Q: The target is a type II toxin-antitoxin system RelE/ParE family toxin from Pseudomonadota.

Target sequence: MPHQVKFTPRAERHLRDLQHYIAAEAGPQTAGRYIERVIDYCLRLETFPLRGTQRDDLRAGLRVLGFERRVAIAFSVEDAVVVVHGIFYGGQDFERLWRDKS

Starting nanobody, numbered sequentially along the chain: DVQLVESGGGLVQPGGSLRLSCAASESIDSGRAMAWYRQGPGEQRELVAVILGSSFRNYADSVKGRFTISRDNAKNMVYLLMSNLRPEDTAVYYCNRGRDGPWGQGTQVTVSS

Backbone model:
């Protein structure tokens, strides 16, 4: 049975912020294409959910997966559901930003 | 598991409008991603629109400004409102909760004069 992929409100805000950031830097078409690729990559967790680096030190069950060396996707696998908790861009201090939760 | 049934397709002239519907057999969790895909003759299936949670939406370049994805969780429905249709929008349209099936029969949209 494939896993269902959900996005938390925090992850939604992160995607919106990333879209706005890329649009300001490279235009709205480039931003939209990049966001589409990030979302598609997250949706692939439906079939292969146990990817990325385990980060139980940050949250029990947390995994972190890189996309194109620029984006970190923080997610957990909870039964038949993949929950995407955050999308972090640009070599940000992921650990600090994760713990801030704002 | 949840069954998704597409409807609302048909034959329309260029410049016309259609609303596609996706009926779910059970409640759709508000946090769950929902998407519309399409597959034209001899082509690979492509992502057209996605709605994440309650408010985040993203569209393929080819349909931006013409298509709108929406959801009504109370009715267990997802919609794709299509306007200013072009011949290249001709395809079978599918809704899905992910990327990798199972796929339904879809609903055919044909844009022709």
């Amino acid at each position: 049975m494939p896993h269902q992929v959900k996005f938390t409100p925090r992850a939604e805000r992160h995607l919106r912020d990333l879209q706005h950031y890329i649009a300001a830097e490279a235009g709205p078409q480039t931003a939209g294409r990049y966001i589409e690729r990030v979302i598609d990559y997250c949706l692939r967790l439906e079939t292969f959910p146990l990817r990325g680096t385990q980060r139980d030190d940050l949250r029990a069950g947390l995994r972190v997966l890189g996309f194109e060396r620029r984006v970190a996707i923080a997610f957990s696998v909870e039964d038949a559901v993949v929950v995407v908790h955050g999308i972090f861009y640009g070599g940000q201090d992921f650990e600090r930003l994760w713990r801030d939760k704002s | 598991d949840v069954q998704l049934v597409e409807s609302g397709g048909g034959l329309v002239q260029p410049g016309g409008s259609l609303r596609l519907s996706c009926a779910a057999s059970e409640s759709i969790d508000s946090g769950r991603a929902m998407a519309w895909y399409r597959q034209g003759p001899g082509e690979q299936r492509e992502l057209v629109a996605v709605i994440l949670g309650s408010s985040f939406r993203n569209y393929a370049d080819s349909v931006k400004g013409r298509f709108t994805i929406s959801r009504d969780n109370a009715k267990n429905m997802v919609y794709l409102l299509m306007s200013n249709l072009r011949p290249e929008d001709t395809a079978v349209y599918y809704c899905n909760r992910g990327r990798d099936g199972p796929w339904g029969q879809g609903t055919q949209v044909t844009v022709s004069s």

A: Every structure and outcome here comes from computed predictions, not from measurements of binding.

Q: Binder D29, in CDR1, packs against target K6 and forms a salt bridge with it. Should I prioritize D29->E?

A: There is no particular reason to; predicted binding is about unchanged. Glutamate keeps the salt bridge, so the charge probably matters more than the length. The starting design remains the template, the best design so far.

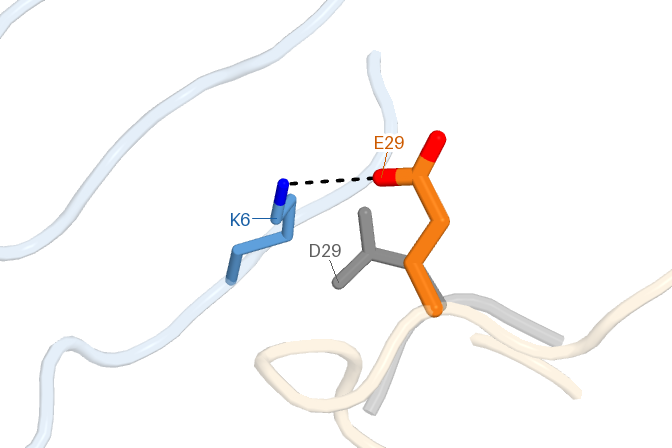
D29->E beside target K6, with the old side chain gray, the new one orange and target residues blue. The close-ups each come from a single predicted structure, whose polar contacts are dashed; the discussion ignores those that don't recur across predictions.

Q: Binder F56, in CDR2, rests on the target's helical residues L15, R16, I35 and I39. How does F56->L compare with the template?

A: It falls far short in predicted affinity. The mutant has no reliable pose, so I can only infer that leucine replaces the broad ring poorly here.

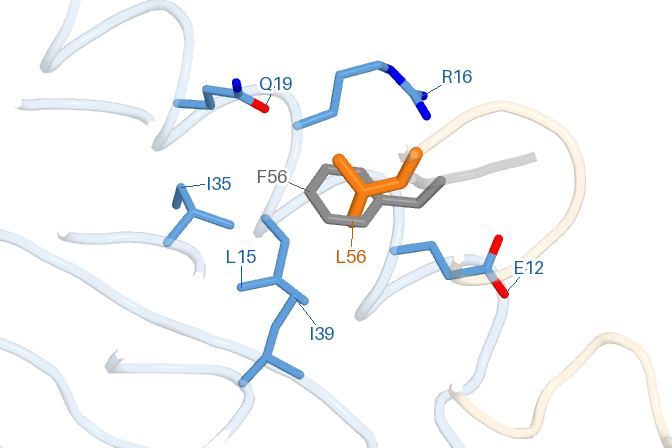
F56->L with target E12, L15, R16, Q19, I35 and I39.

Q: Binder S54 grazes target E12, while D100, in CDR3, hydrogen-bonds to target T47 and, through backbone, to the like-charged E46. Should S54->N/D100->Y be avoided?

A: Not necessarily; it is predicted to be neutral, and the template stays. N54 finds no lasting contact, while Y100 lies against target R44, E46 and T47, perhaps trading hydrogen bonds for comparable packing.

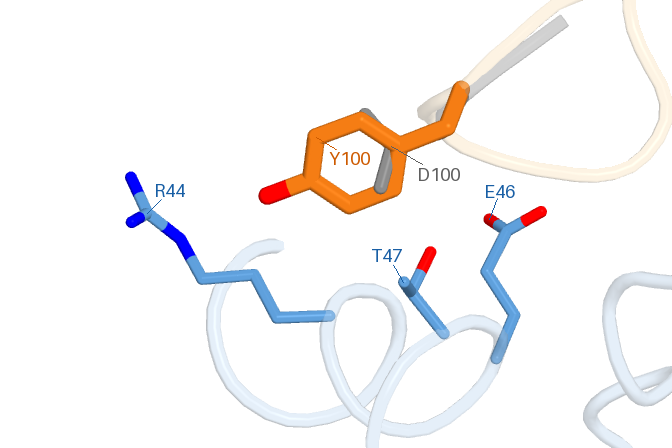
D100->Y with target R44, E46 and T47.

Q: Binder R32, in CDR1, packs and hydrogen-bonds with target Q4, and D100 sits near target E46. Claim: R32->D/D100->R binds better than the template. Agree or disagree?

A: Agree, it is predicted to bind better and becomes the template. D32 still hydrogen-bonds to Q4 and adds a salt bridge to target K6, while R100 packs on target P2 and E46. Both plausibly improve charge matching, but neither can be credited alone.

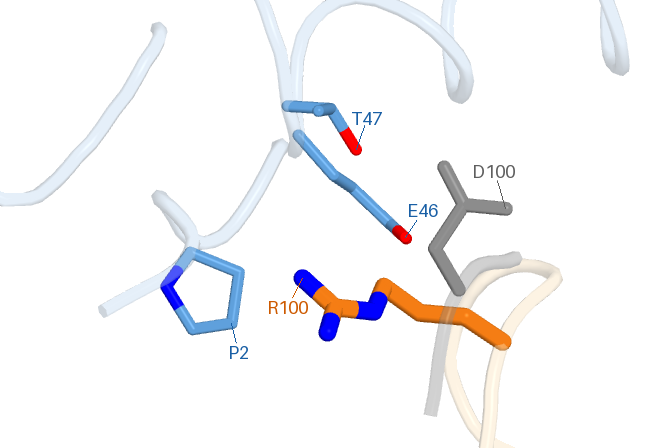
D100->R with target P2, E46 and T47.

Q: Binder L52, in CDR2, touches target F7 and E12, and R100 touches target P2 and E46. Would L52->N/R100->F bind more weakly or more strongly?

A: Far more weakly, by prediction, with no dependable pose. A polar amide may suit F7 poorly, but the loss of R100 could also contribute.

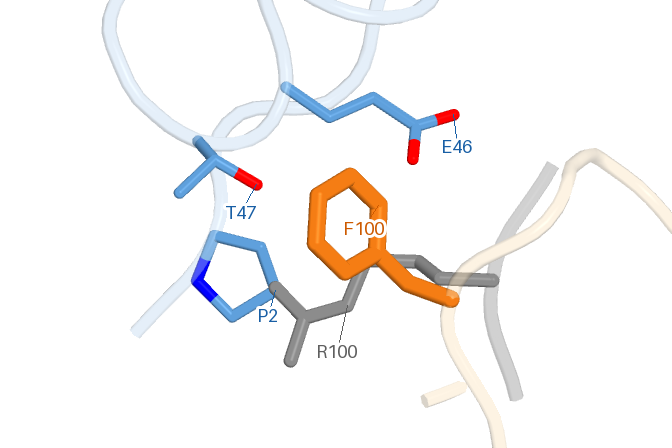
R100->F overlaid on the template's pose, with target P2, E46 and T47.

Q: Binder G31, in CDR1, makes a backbone-to-backbone hydrogen bond with F7 in a target strand. Is G31->R worth prioritizing?

A: Yes, predicted binding rises, and this becomes the template. R31 keeps that bond and packs against target K6 and F7, probably because its long side chain covers surface that glycine leaves bare.

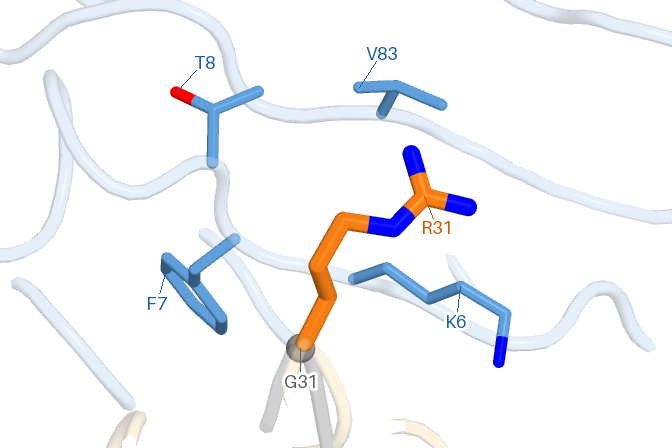
G31->R with target K6, F7, T8 and V83.

Q: Binder R97, in CDR3, packs and hydrogen-bonds with target Q4 but lies near the positive K6. How does R97->Q measure up?

A: It falls short of the template in predicted affinity. Q97 makes only a backbone hydrogen bond with Q4, and binder R99 loses contacts with target L43, R44 and E46. Arginine's support for this patch seems to outweigh any repulsion.

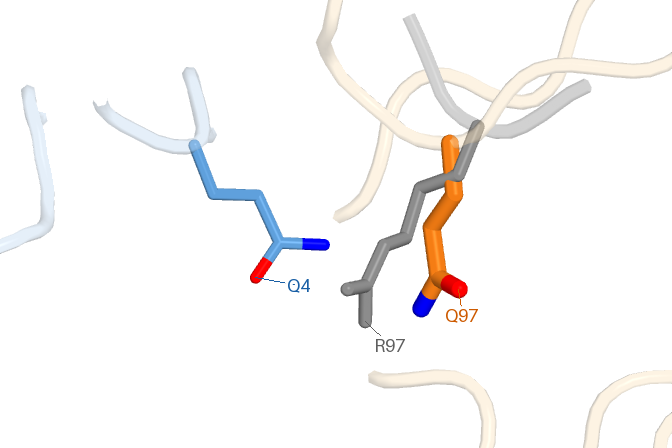
R97->Q with target Q4.

Q: Binder D32 pairs with target K6, and L52 leans on target F7. Should I avoid D32->T/L52->F?

A: Yes, predicted binding drops sharply. T32 only brushes target Q4, V5 and K6, while F52 reaches F7, E12 and L15. The lost salt bridge or the bulkier ring could be responsible.

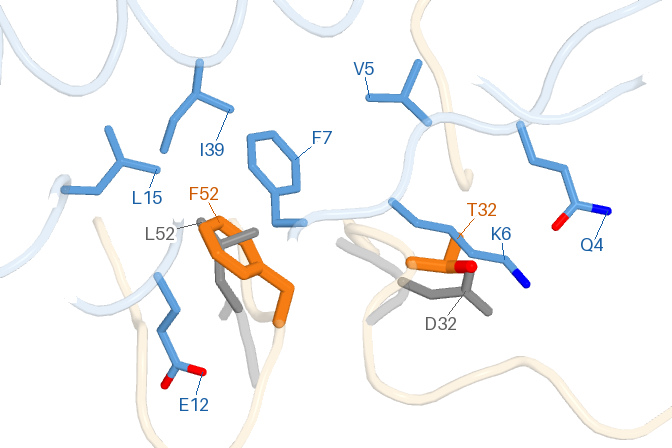
D32->T/L52->F with target Q4, V5, K6, F7, E12, L15 and I39.

Q: Binder N58, in CDR2, hydrogen-bonds to target Q19 and the G32 backbone, and packs on I35. Claim: N58->L is a better binder. Do you agree?

A: I disagree; it is predicted to bind worse. Leucine touches target G32, I35 and E36 but loses both hydrogen bonds, and binder F56 and R57 let go of Q19. This site appears to favor a polar amide.

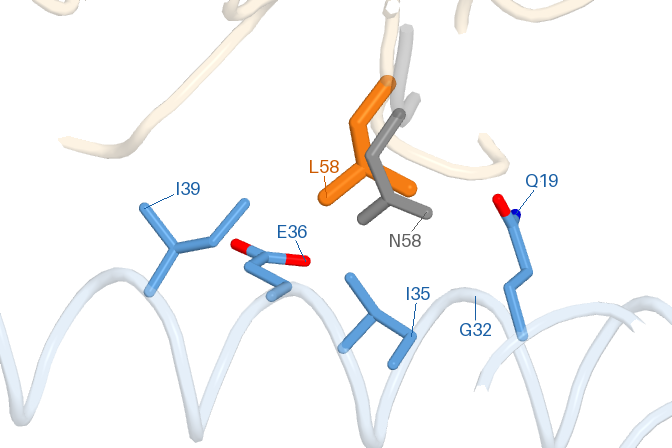
N58->L with target Q19, G32, I35, E36 and I39.

Q: Binder S55, in CDR2, hydrogen-bonds to target E12. Would S55->I weaken or strengthen binding?

A: Probably neither; the predictions are roughly equal, so the template stays. I55 packs on E12 and makes a backbone hydrogen bond with it, suggesting that the hydroxyl is replaceable.

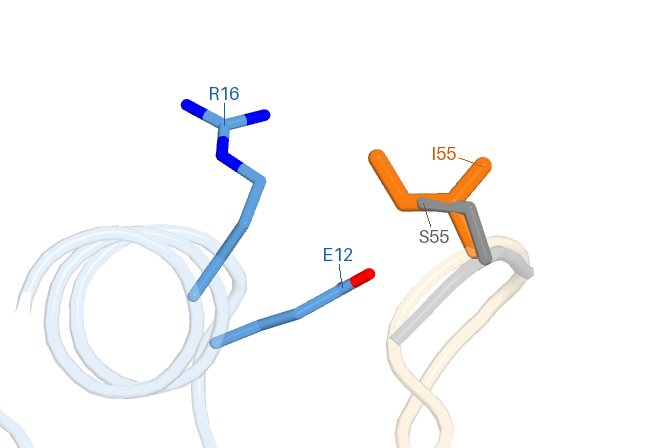
S55->I with target E12 and R16.

Q: Binder R99, in CDR3, forms a salt bridge with target D40, packs on L43 and the like-charged R44, and has a backbone hydrogen bond with E46. Should R99->Y be a priority?

A: No, predicted binding falls. Tyrosine retains the L43 and E46 contacts but cannot form the salt bridge, which is the likely cost.

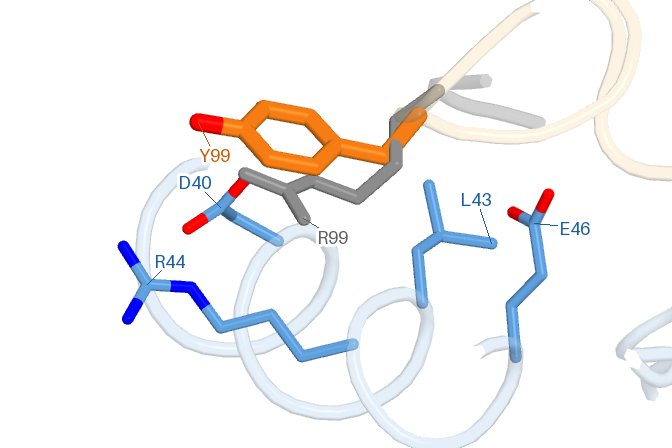
R99->Y with target D40, L43, R44 and E46.

Q: Binder L52 sits against target F7. How does L52->K compare with the template?

A: It falls far below it in predicted affinity and has no trustworthy pose. A charge beside that aromatic ring is probably unfavorable, and since the asparagine and phenylalanine mutants also fare badly, albeit with other substitutions, both leucine's shape and its nonpolar character may matter.

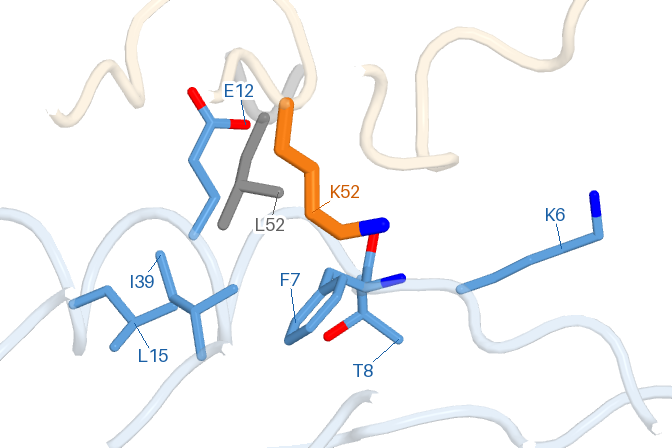
L52->K overlaid on the template's pose, with target K6, F7, T8, E12, L15 and I39.

Q: Binder A33, in CDR1, also touches target F7. Should A33->L be avoided?

A: No, it boosts predicted binding and becomes the template. L33 keeps F7 and reaches target I39, probably filling hydrophobic space that alanine cannot.

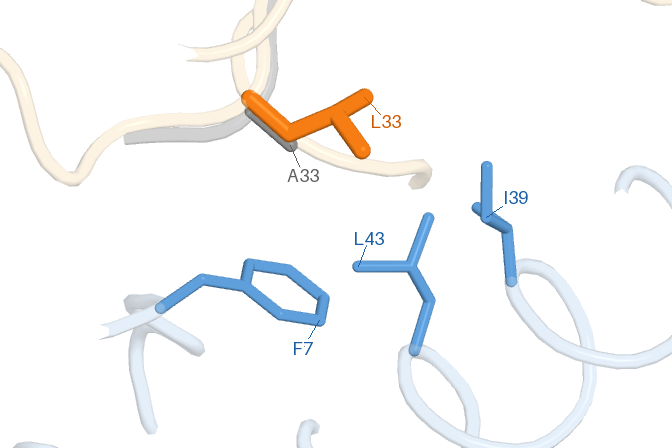
A33->L with target F7, I39 and L43.

Q: Binder D29 still forms its salt bridge with target K6. Claim: D29->I improves on the template. Agree or disagree?

A: Disagree; predicted binding is far worse. I29 makes no stable contact, and binder R31 loses its hold on target K6 and F7. Since glutamate is tolerated, a negative charge here seems to anchor CDR1.

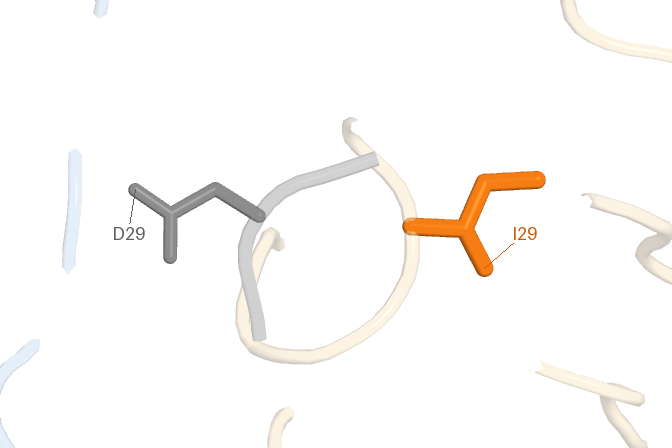
D29->I with the template overlaid on the mutant's pose and no target residue near enough to draw.

Q: Binder R31 packs along target K6, F7 and T8 and shares a backbone hydrogen bond with F7, while D32 pairs with K6. Would R31->I/D32->Q bind more weakly or more strongly?

A: Much more weakly, the predictions suggest. I31 has no persistent contact, Q32 merely packs on K6, and binder D29 loses its salt bridge too. The grip on the strand apparently loosens, though either substitution could be the cause.

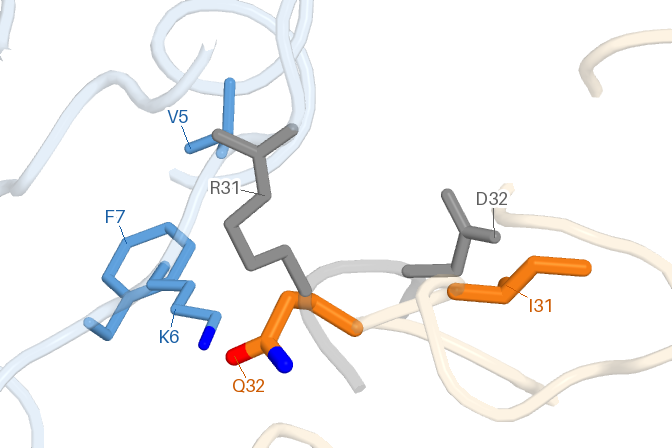
R31->I/D32->Q with the template overlaid on the mutant's pose, showing target V5, K6 and F7.

Q: Binder F56 now spans target L15, R16, Q19, I35 and I39. Should I prioritize F56->A?

A: No, predicted binding falls steeply. Alanine touches only target E12, presumably leaving the hydrophobic patch uncovered.

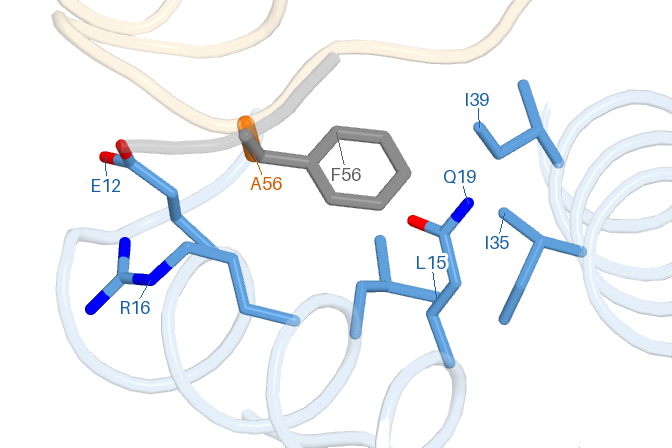
F56->A with target E12, L15, R16, Q19, I35 and I39.

Q: Binder S55 hydrogen-bonds to target E12 and R16, next to F56 on that same patch. How does S55->L/F56->V compare with the template?

A: It matches it closely in predicted affinity, so the template stays. L55 packs on target E12, R13 and R16 and keeps a backbone hydrogen bond with E12, while V56 touches E12, L15 and R16. L55 may make up for the missing ring, but valine is not tried alone.

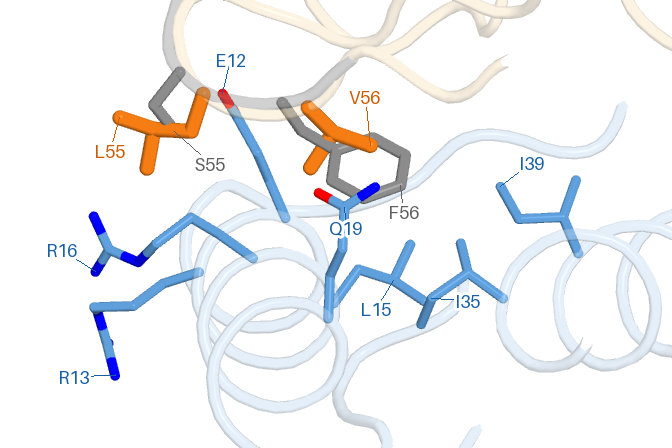
S55->L/F56->V with target E12, R13, L15, R16, Q19, I35 and I39.

Q: Which design is best overall?

A: The template carrying G31->R/R32->D/A33->L/D100->R, which has a confidently modelled interface and is predicted to bind far better than the start.

Final sequence: DVQLVESGGGLVQPGGSLRLSCAASESIDSRDLMAWYRQGPGEQRELVAVILGSSFRNYADSVKGRFTISRDNAKNMVYLLMSNLRPEDTAVYYCNRGRRGPWGQGTQVTVSS

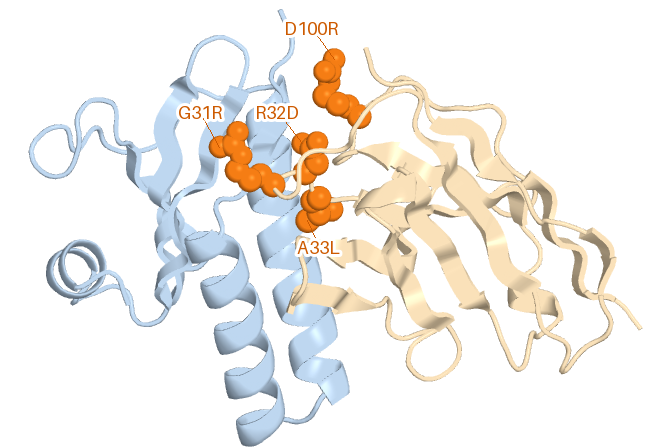
The whole final complex, with the target pale blue, the binder pale orange and the changed side chains as orange spheres.

Q: What does this target want from a binder?

A: Along the target's strand, the predictions favor acidic binder residues at 29 and 32 facing K6, with R31 packing alongside and bonding to the F7 backbone. On the hydrophobic surface, they favor leucines at 33 and 52 against target F7, and F56 over target L15, I35 and I39. Around this, they favor binder N58 hydrogen-bonding to target Q19 and G32, R97 on target Q4, and R99 paired with target D40. Binder R100 near target E46 fits too, though its contribution is not isolated, and position 55 tolerates a hydrophobic side chain.

They disfavor removing the acids facing target K6, putting a charge at binder position 52, shrinking F56 on its own, and giving up the polar contacts of N58, R97 or R99.